The target is a DUF1573 domain-containing protein from Bacteroides, and the sequence used here may be only one domain of it. The site in question is built mostly from loops, with a short stretch of helix and the edges of strands around them. Its surface is mixed: greasy side chains and a proline give a binder something to pack against, while polar and charged residues around them offer hydrogen bonds and ion pairs. The binder is a nanobody, a single antibody domain that reaches its target mainly through three loops, CDR1, CDR2 and CDR3.

Target sequence: MNDMNLNGPLLYSIFLWLFVSVTSCSHRTSQNQENNVFTAQVTFNDSIHDFGTFSSDNPTQKYIFFFMNRSNVPAVILNVTPSCRCISTEYTREVVLPGKSGKVEVTFDGTKSAVGYFDKSVQIRMNSPHTYTLNIKGHME

Starting nanobody: QVQLVESGGGLVQAGGSLRLSCAASGFTFPIEVTYWYRQAPGKEREWVAAIVRSSGRTEYADSVKGRFTISRDNAKNTVYLQMNSLKPEDTAVYYCYVYAGRNYWGQGTQVTVSA

Here is the predicted structure of the unmutated complex.
Amino acid sequence: MNDMNLNGPLLYSIFLWLFVSVTSCSHRTSQNQENNVFTAQVTFNDSIHDFGTFSSDNPTQKYIFFFMNRSNVPAVILNVTPSCRCISTEYTREVVLPGKSGKVEVTFDGTKSAVGYFDKSVQIRMNSPHTYTLNIKGHME
Amino acid sequence: QVQLVESGGGLVQAGGSLRLSCAASGFTFPIEVTYWYRQAPGKEREWVAAIVRSSGRTEYADSVKGRFTISRDNAKNTVYLQMNSLKPEDTAVYYCYVYAGRNYWGQGTQVTVSA
Repeated sequence: MNDMNLNGPLLYSIFLWLFVSVTSCSHRTSQNQENNVFTAQVTFNDSIHDFGTFSSDNPTQKYIFFFMNRSNVPAVILNVTPSCRCISTEYTREVVLPGKSGKVEVTFDGTKSAVGYFDKSVQIRMNSPHTYTLNIKGHME
Repeated sequence: QVQLVESGGGLVQAGGSLRLSCAASGFTFPIEVTYWYRQAPGKEREWVAAIVRSSGRTEYADSVKGRFTISRDNAKNTVYLQMNSLKPEDTAVYYCYVYAGRNYWGQGTQVTVSA
């Protein structure tokens, strides 16, 4: 007559293993990873610049943000949107190849801003789902 | 149906020319940049050329600069790759690619350059 009482650690281990393996539900298969292999992605050397304190008698302040294309896809800046009319931009218009660098020059025109502290942003859109935000700040007195 | 269709591939002798086309249809988002890629047997897919459709700005891989010209006809929603002074090392399947909300690849067109 077969013994129906299986008390071995092997049977307990098999039972636990089957029980645990049934409930793992990762319904998120990231199909975005395959799509993102072929999308442009850049890295900025910095994303925030503080002009510090400066005089309204010298109200124009400039800074260049550099980026590198970290993807295997050529990157293109499609538009650059400042948060303020006090900001103008010049930027790399050419296609930026993988491993190459580009730039965004930001000019703050203090004649179009009140004296005091400011914190302004610049939004960069590329041919990519990634969106980039740069910040400039300072104190004009 | 959203698709990209390449055409114009074939067999050509070294020094010859081919013109590839990439026709886009069914897109609901604007196509802003169109790329040409190529893949030789046993190699990874490599970028060849790009064009910004609104401005006409172009860029090329060093290996094709001066020999290949990318252009567009926005009325036909088509991008071209004019390939001149072809070399055996240009032998590959050529793909067009866009990002327009997601990645879109054409099926590819074979280019074979004989010595």

Residues are numbered sequentially along each chain, not by an antibody scheme. All structures and all effects on binding described here are computed; none has been measured.

In the starting model, CDR1 of the nanobody places Glu32 against the target's Leu78, Val33 against Val76 and Asn127, and Tyr35 against Val73 and Pro74, with a hydrogen bond from Tyr35 to the backbone of Pro74. Glu59 in CDR2 lies on the target's Val95 and Leu97. In CDR3, Tyr99 covers Asn127, Ser128 and Pro129, and Asn103 meets Asn35. Two framework tryptophans complete the contact, Trp47 on Pro74 and Trp105 on Phe38. Each variant below is compared with the best design so far, the parent.

The first variant changes tyrosine 99 to glycine, in CDR3. It is predicted to destabilize the complex, so the parent stays. Tyr99 lies across the target's Asn127, Ser128 and Pro129, whereas the model cannot place Gly99 reliably. The likely reason is that glycine has no side chain to cover this patch.

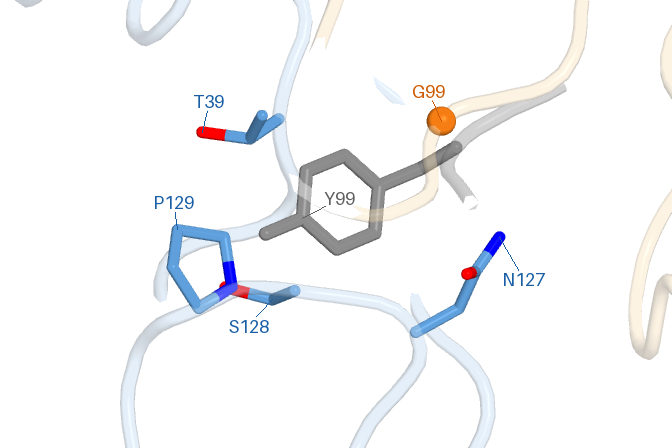
Tyrosine 99 to glycine, laid onto the earlier design's pose, with the old side chain in gray, the new residue in orange and the target's Thr39, Asn127, Ser128 and Pro129 in blue. Each close-up shows one of several predicted models, with close polar atoms joined by dashes; the discussion ignores those that don't recur across predictions.

At the same position, the next variant takes tyrosine 99 to tryptophan. This substitution is predicted to stabilize the complex by a large margin, and it becomes the parent. Trp99 keeps the contacts with the target's Asn127, Ser128 and Pro129 and adds Thr39, probably because its aromatic surface is larger. The pose also shifts: binder Arg57 now packs on Glu94, while Val33 leaves Asn127.

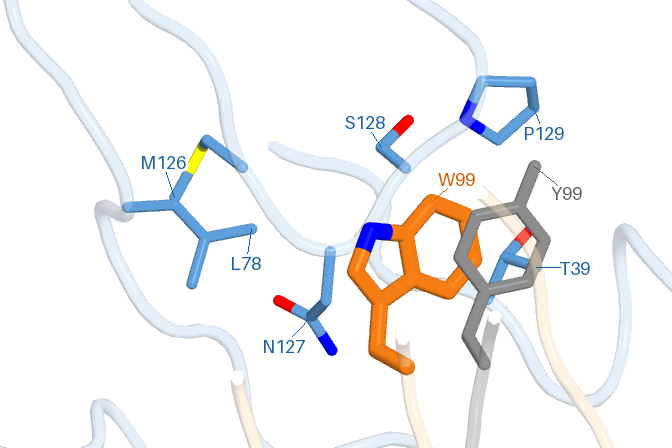
Tyrosine 99 to tryptophan, with the target's Thr39, Leu78, Met126, Asn127, Ser128 and Pro129.

Glutamate 32 to tyrosine, in CDR1, comes next, and it is predicted to destabilize the complex severely. The parent is kept. In that parent, Glu32 packs on the target's Leu78 and forms a salt bridge with Arg125. Tyr32 still packs on Leu78 but has no negative charge to offer the arginine, which may be much of the cost. The shifted pose also loses Tyr35's hydrogen bond to the backbone of Pro74 and Val52's packing on Val76.

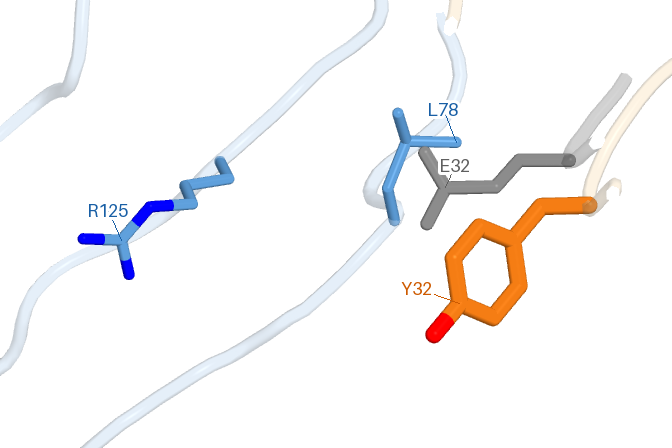
Glutamate 32 to tyrosine, with the target's Leu78 and Arg125.

Another variant carries two substitutions, glutamate 59 to lysine in CDR2 and asparagine 103 to alanine in CDR3. Together they are predicted to stabilize the complex, and both go forward in the new parent. Lys59 packs on the target's Val95 and Leu97 just as Glu59 does, and residue 103 makes only marginal contact before and after. The pose shifts, and binder Arg45 gains a salt bridge with Glu34, which may contribute. Nothing here separates the two substitutions, so neither can claim the gain.

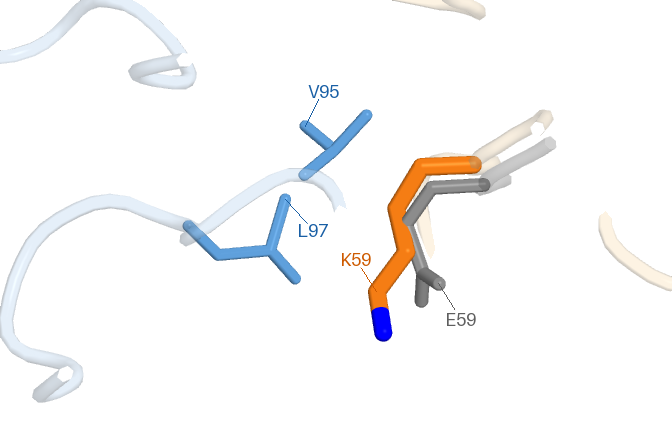
Glutamate 59 to lysine, from the variant that also carries asparagine 103 to alanine, with the target's Val95 and Leu97.

Back in CDR1, tyrosine 35 to proline is predicted to destabilize the complex by a wide margin, and the parent remains in place. Tyr35 packs on the target's Val73 and Pro74 and hydrogen-bonds both to the backbone of Pro74 and to Asn127. Pro35 has no dependable position in the model. Its side chain cannot form hydrogen bonds, so the loss of those two is a plausible reason.

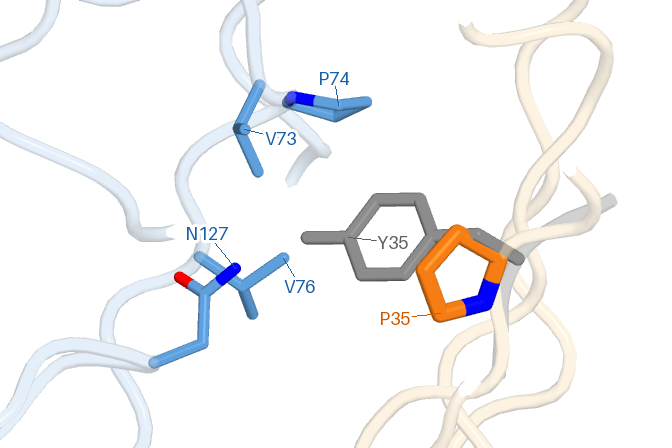
Tyrosine 35 to proline, with the target's Val73, Pro74, Val76 and Asn127.

In CDR2, valine 52 to leucine is predicted to stabilize the complex, and Leu52 is carried forward. Both side chains pack on the target's Val76, and leucine's slightly larger greasy surface may suit that neighbor better. The contacts do not really account for the gain, though, since binder Tyr37 and Arg45 both lose their packing on Phe38.

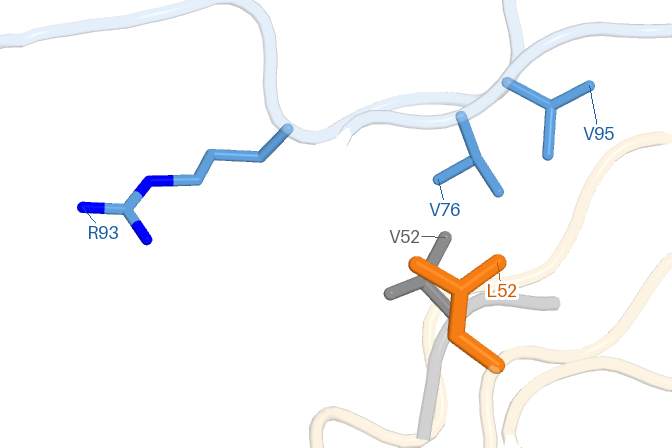
Valine 52 to leucine, with the target's Val76, Arg93 and Val95.

A paired variant then replaces tryptophan 99 with phenylalanine and alanine 103 with phenylalanine, both in CDR3. The pair is predicted to destabilize the complex, and the parent stands. Trp99 touches the target's Thr39, Asn127 and Ser128; Phe99 keeps the last two and picks up Leu78, while Phe103 packs on Thr39 and Asn127. Tyr35, Tyr37 and Arg45 gain packing as well, and Val33 loses Val76. Since contacts are mostly added, they do not explain the result, and the two effects cannot be told apart.

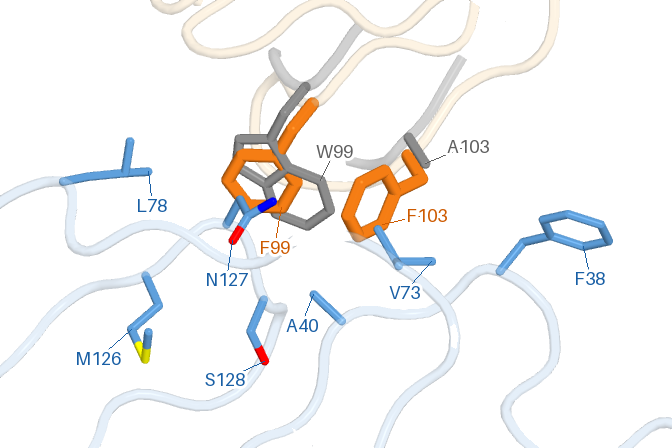
Tryptophan 99 to phenylalanine with alanine 103 to phenylalanine, with the target's Phe38, Ala40, Val73, Leu78, Met126, Asn127 and Ser128.

The same tryptophan 99 to phenylalanine returns with alanine 103 to glycine. This combination is predicted to destabilize the complex strongly, and it is set aside. Phe99 again reaches the target's Leu78, Asn127 and Ser128 without Thr39, and Gly103 has no lasting contact. Phenylalanine's smaller aromatic surface may be part of the problem, but it is never tested alone.

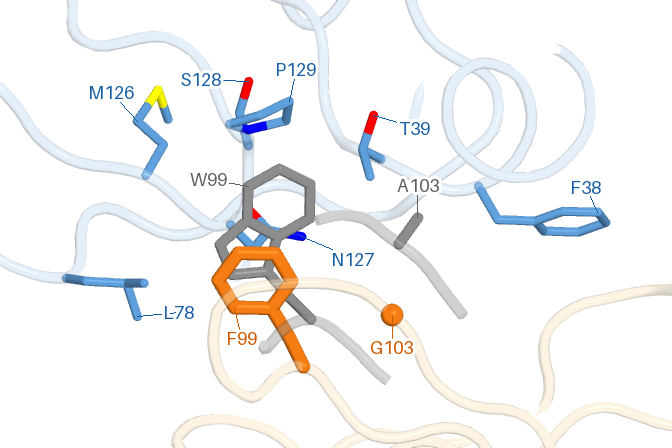
Tryptophan 99 to phenylalanine with alanine 103 to glycine, with the target's Phe38, Thr39, Leu78, Met126, Asn127, Ser128 and Pro129.

Two arginines enter together in the following variant, tyrosine 35 to arginine in CDR1 and alanine 50 to arginine in CDR2. It is predicted to destabilize the complex heavily, leaving the parent unchanged. Tyr35 supplies packing on the target's Pro74 and hydrogen bonds to that residue's backbone and to Asn127, while Ala50 only grazes Val95. Neither arginine is placed with confidence. Losing the tyrosine's contacts probably matters, but the share due to Arg50 is unknown.

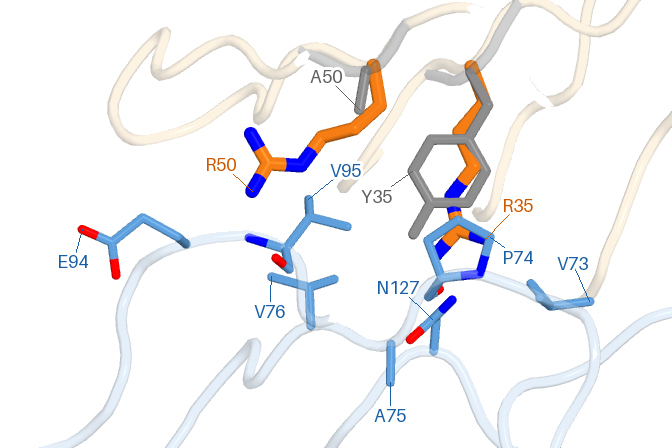
Tyrosine 35 to arginine with alanine 50 to arginine, laid onto the earlier design's pose, with the target's Val73, Pro74, Ala75, Val76, Glu94, Val95 and Asn127.

Glutamate 32 to aspartate is a gentler substitution in CDR1, and it is predicted to leave the stability of the complex essentially unchanged. The parent keeps its glutamate. Asp32 retains both the packing on the target's Leu78 and the salt bridge with Arg125, presumably because it carries the same negative charge.

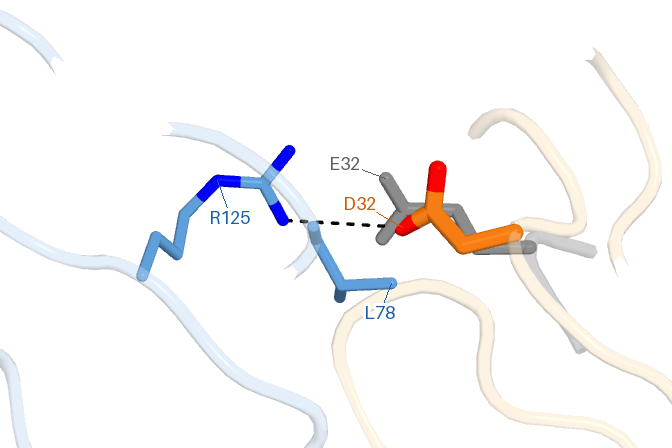
Glutamate 32 to aspartate, with the target's Leu78 and Arg125.

That aspartate appears again, now joined by tryptophan 99 to tyrosine. The double variant is predicted to destabilize the complex greatly and is not adopted. Asp32 keeps its contacts and is neutral by itself, so the loss most likely comes from residue 99. There Tyr99 packs on the target's Asn127 and Ser128 and hydrogen-bonds to the backbone of Ser128, but it gives up Thr39, in keeping with its smaller aromatic surface.

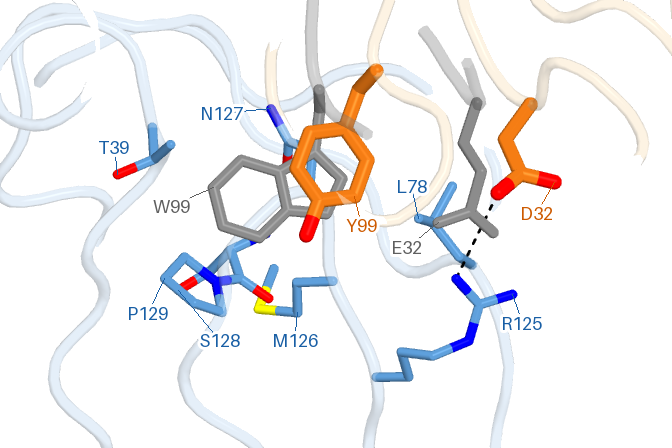
Tryptophan 99 to tyrosine with glutamate 32 to aspartate, with the target's Thr39, Leu78, Arg125, Met126, Asn127, Ser128 and Pro129.

Tryptophan 99 to serine is predicted to destabilize the complex by a large amount, so Trp99 stays. The contacts with the target's Thr39, Asn127 and Ser128 have no reliable replacement, as the model does not settle on a position for Ser99. Serine is probably too small to cover what the indole covers.

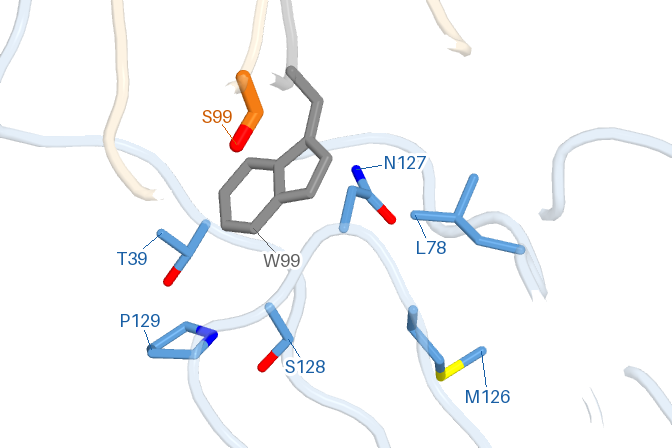
Tryptophan 99 to serine, laid onto the earlier design's pose, with the target's Thr39, Leu78, Met126, Asn127, Ser128 and Pro129.

Further along CDR3, alanine 103 to histidine is predicted to destabilize the complex, and the parent holds. Ala103 only brushes the target's Asn35 and Phe38, whereas His103 packs on Asn35. The added contact evidently does not pay for itself; the bulkier side chain may fit poorly here.

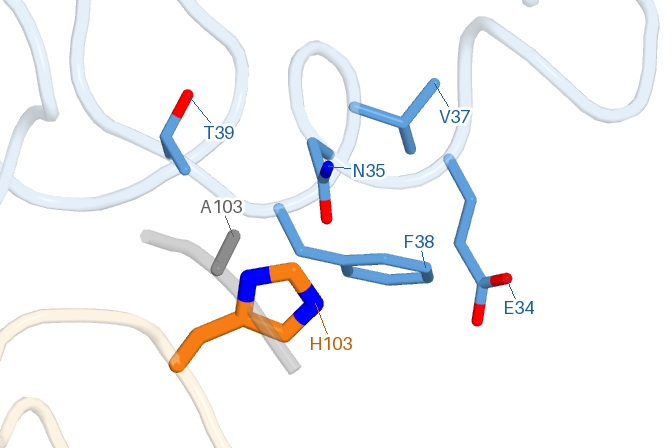
Alanine 103 to histidine, with the target's Glu34, Asn35, Val37, Phe38 and Thr39.

Tryptophan 99 to histidine is likewise predicted to destabilize the complex, and severely; the parent is retained. His99 cannot be positioned with confidence where Trp99 packs on the target's Thr39, Asn127 and Ser128. Histidine is aromatic too, but smaller and more polar, which may be why it is a poor substitute.

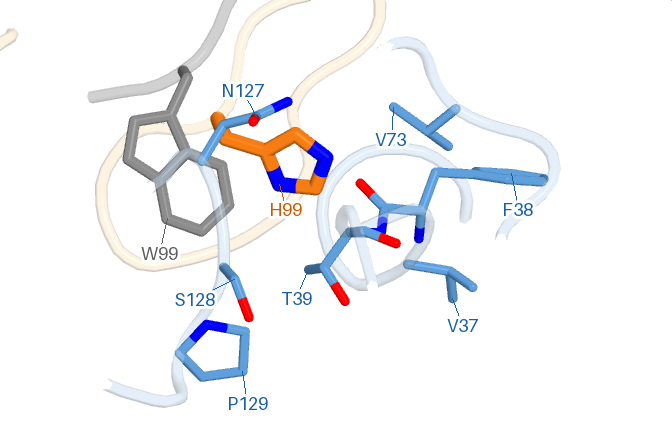
Tryptophan 99 to histidine, laid onto the earlier design's pose, with the target's Val37, Phe38, Thr39, Val73, Asn127, Ser128 and Pro129.

In CDR2, arginine 57 to tryptophan is predicted to destabilize the complex, and Arg57 remains. The arginine packs on the target's Arg93 and forms a salt bridge with Glu94. Trp57 packs on both residues but is uncharged, so the missing ion pair is the likely cost.

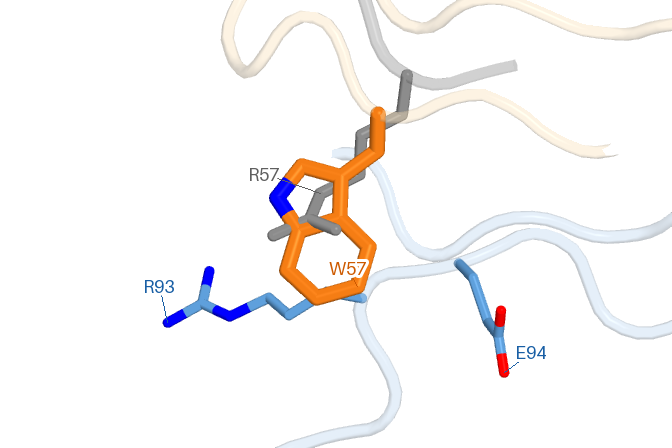
Arginine 57 to tryptophan, with the target's Arg93 and Glu94.

Alanine 103 to isoleucine is also predicted to destabilize the complex, and the parent is unchanged. Ile103 packs on the target's Asn35, where Ala103 makes only slight contact. The pose shifts, however: Tyr97 loses its hydrogen bond to the backbone of Phe38 and Trp105 its packing on that residue, while Tyr37 gains contact there. The larger side chain may be what disturbs these neighbors.

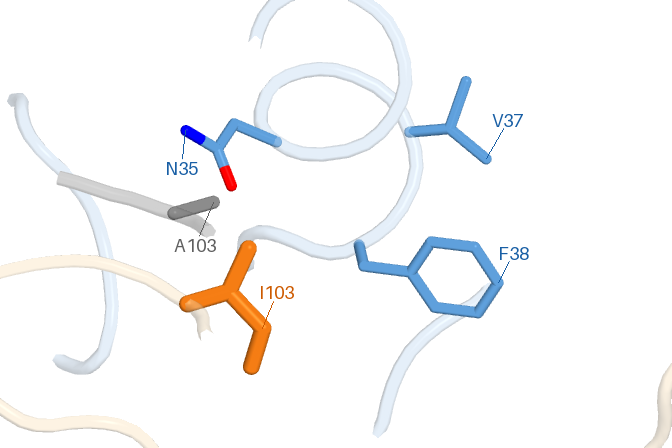
Alanine 103 to isoleucine, with the target's Asn35, Val37 and Phe38.

The best design overall is therefore the parent that carries Leu52, Lys59, Trp99 and Ala103. It is predicted to be far more stable in complex than the starting nanobody.

Best design: QVQLVESGGGLVQAGGSLRLSCAASGFTFPIEVTYWYRQAPGKEREWVAAILRSSGRTKYADSVKGRFTISRDNAKNTVYLQMNSLKPEDTAVYYCYVWAGRAYWGQGTQVTVSA

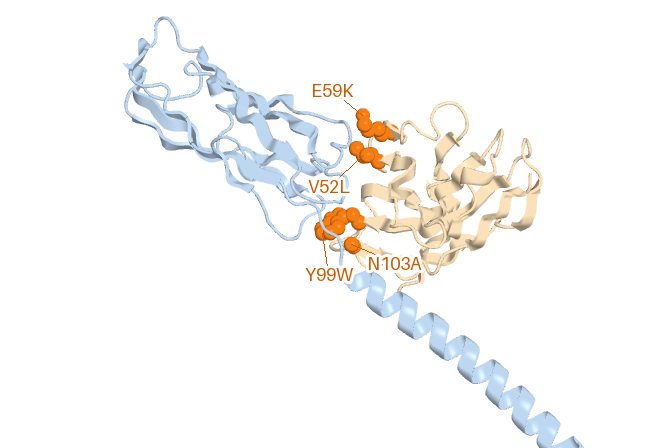
The whole complex, with the target in pale blue, the binder in pale orange and the side chains that differ from the start as orange spheres.

What does this target want from a binder? The predictions favor a large aromatic side chain at binder position 99, over the target's Thr39, Asn127 and Ser128. Tryptophan is the best choice tried; tyrosine is weaker, and glycine, serine and histidine are poor. Phenylalanine also appears only in losing designs, though always beside a change at 103.

Position 35 favors tyrosine, which combines packing on Pro74 with hydrogen bonds to that residue's backbone and to Asn127. Proline is costly there, and arginine fares badly in a pair with Arg50. Position 32 calls for a negative charge facing Arg125, and glutamate and aspartate serve equally well. Position 57 favors a positive charge facing Glu94, which tryptophan cannot replace. At position 52, against Val76, leucine is preferred to valine.

Position 103 seems best kept small. Histidine and isoleucine both touch Asn35 more and still do worse, while phenylalanine and glycine were tried only alongside Phe99. Lysine at 59 belongs to a successful pair, so its own value remains open. Val33, Trp47, Tyr97 and Trp105 also contact the target in the best model, but none was varied. Above all, the predictions advise against trading away the charges at 32 and 57 or the aromatic rings at 35 and 99, and against assuming that a new contact is a gain.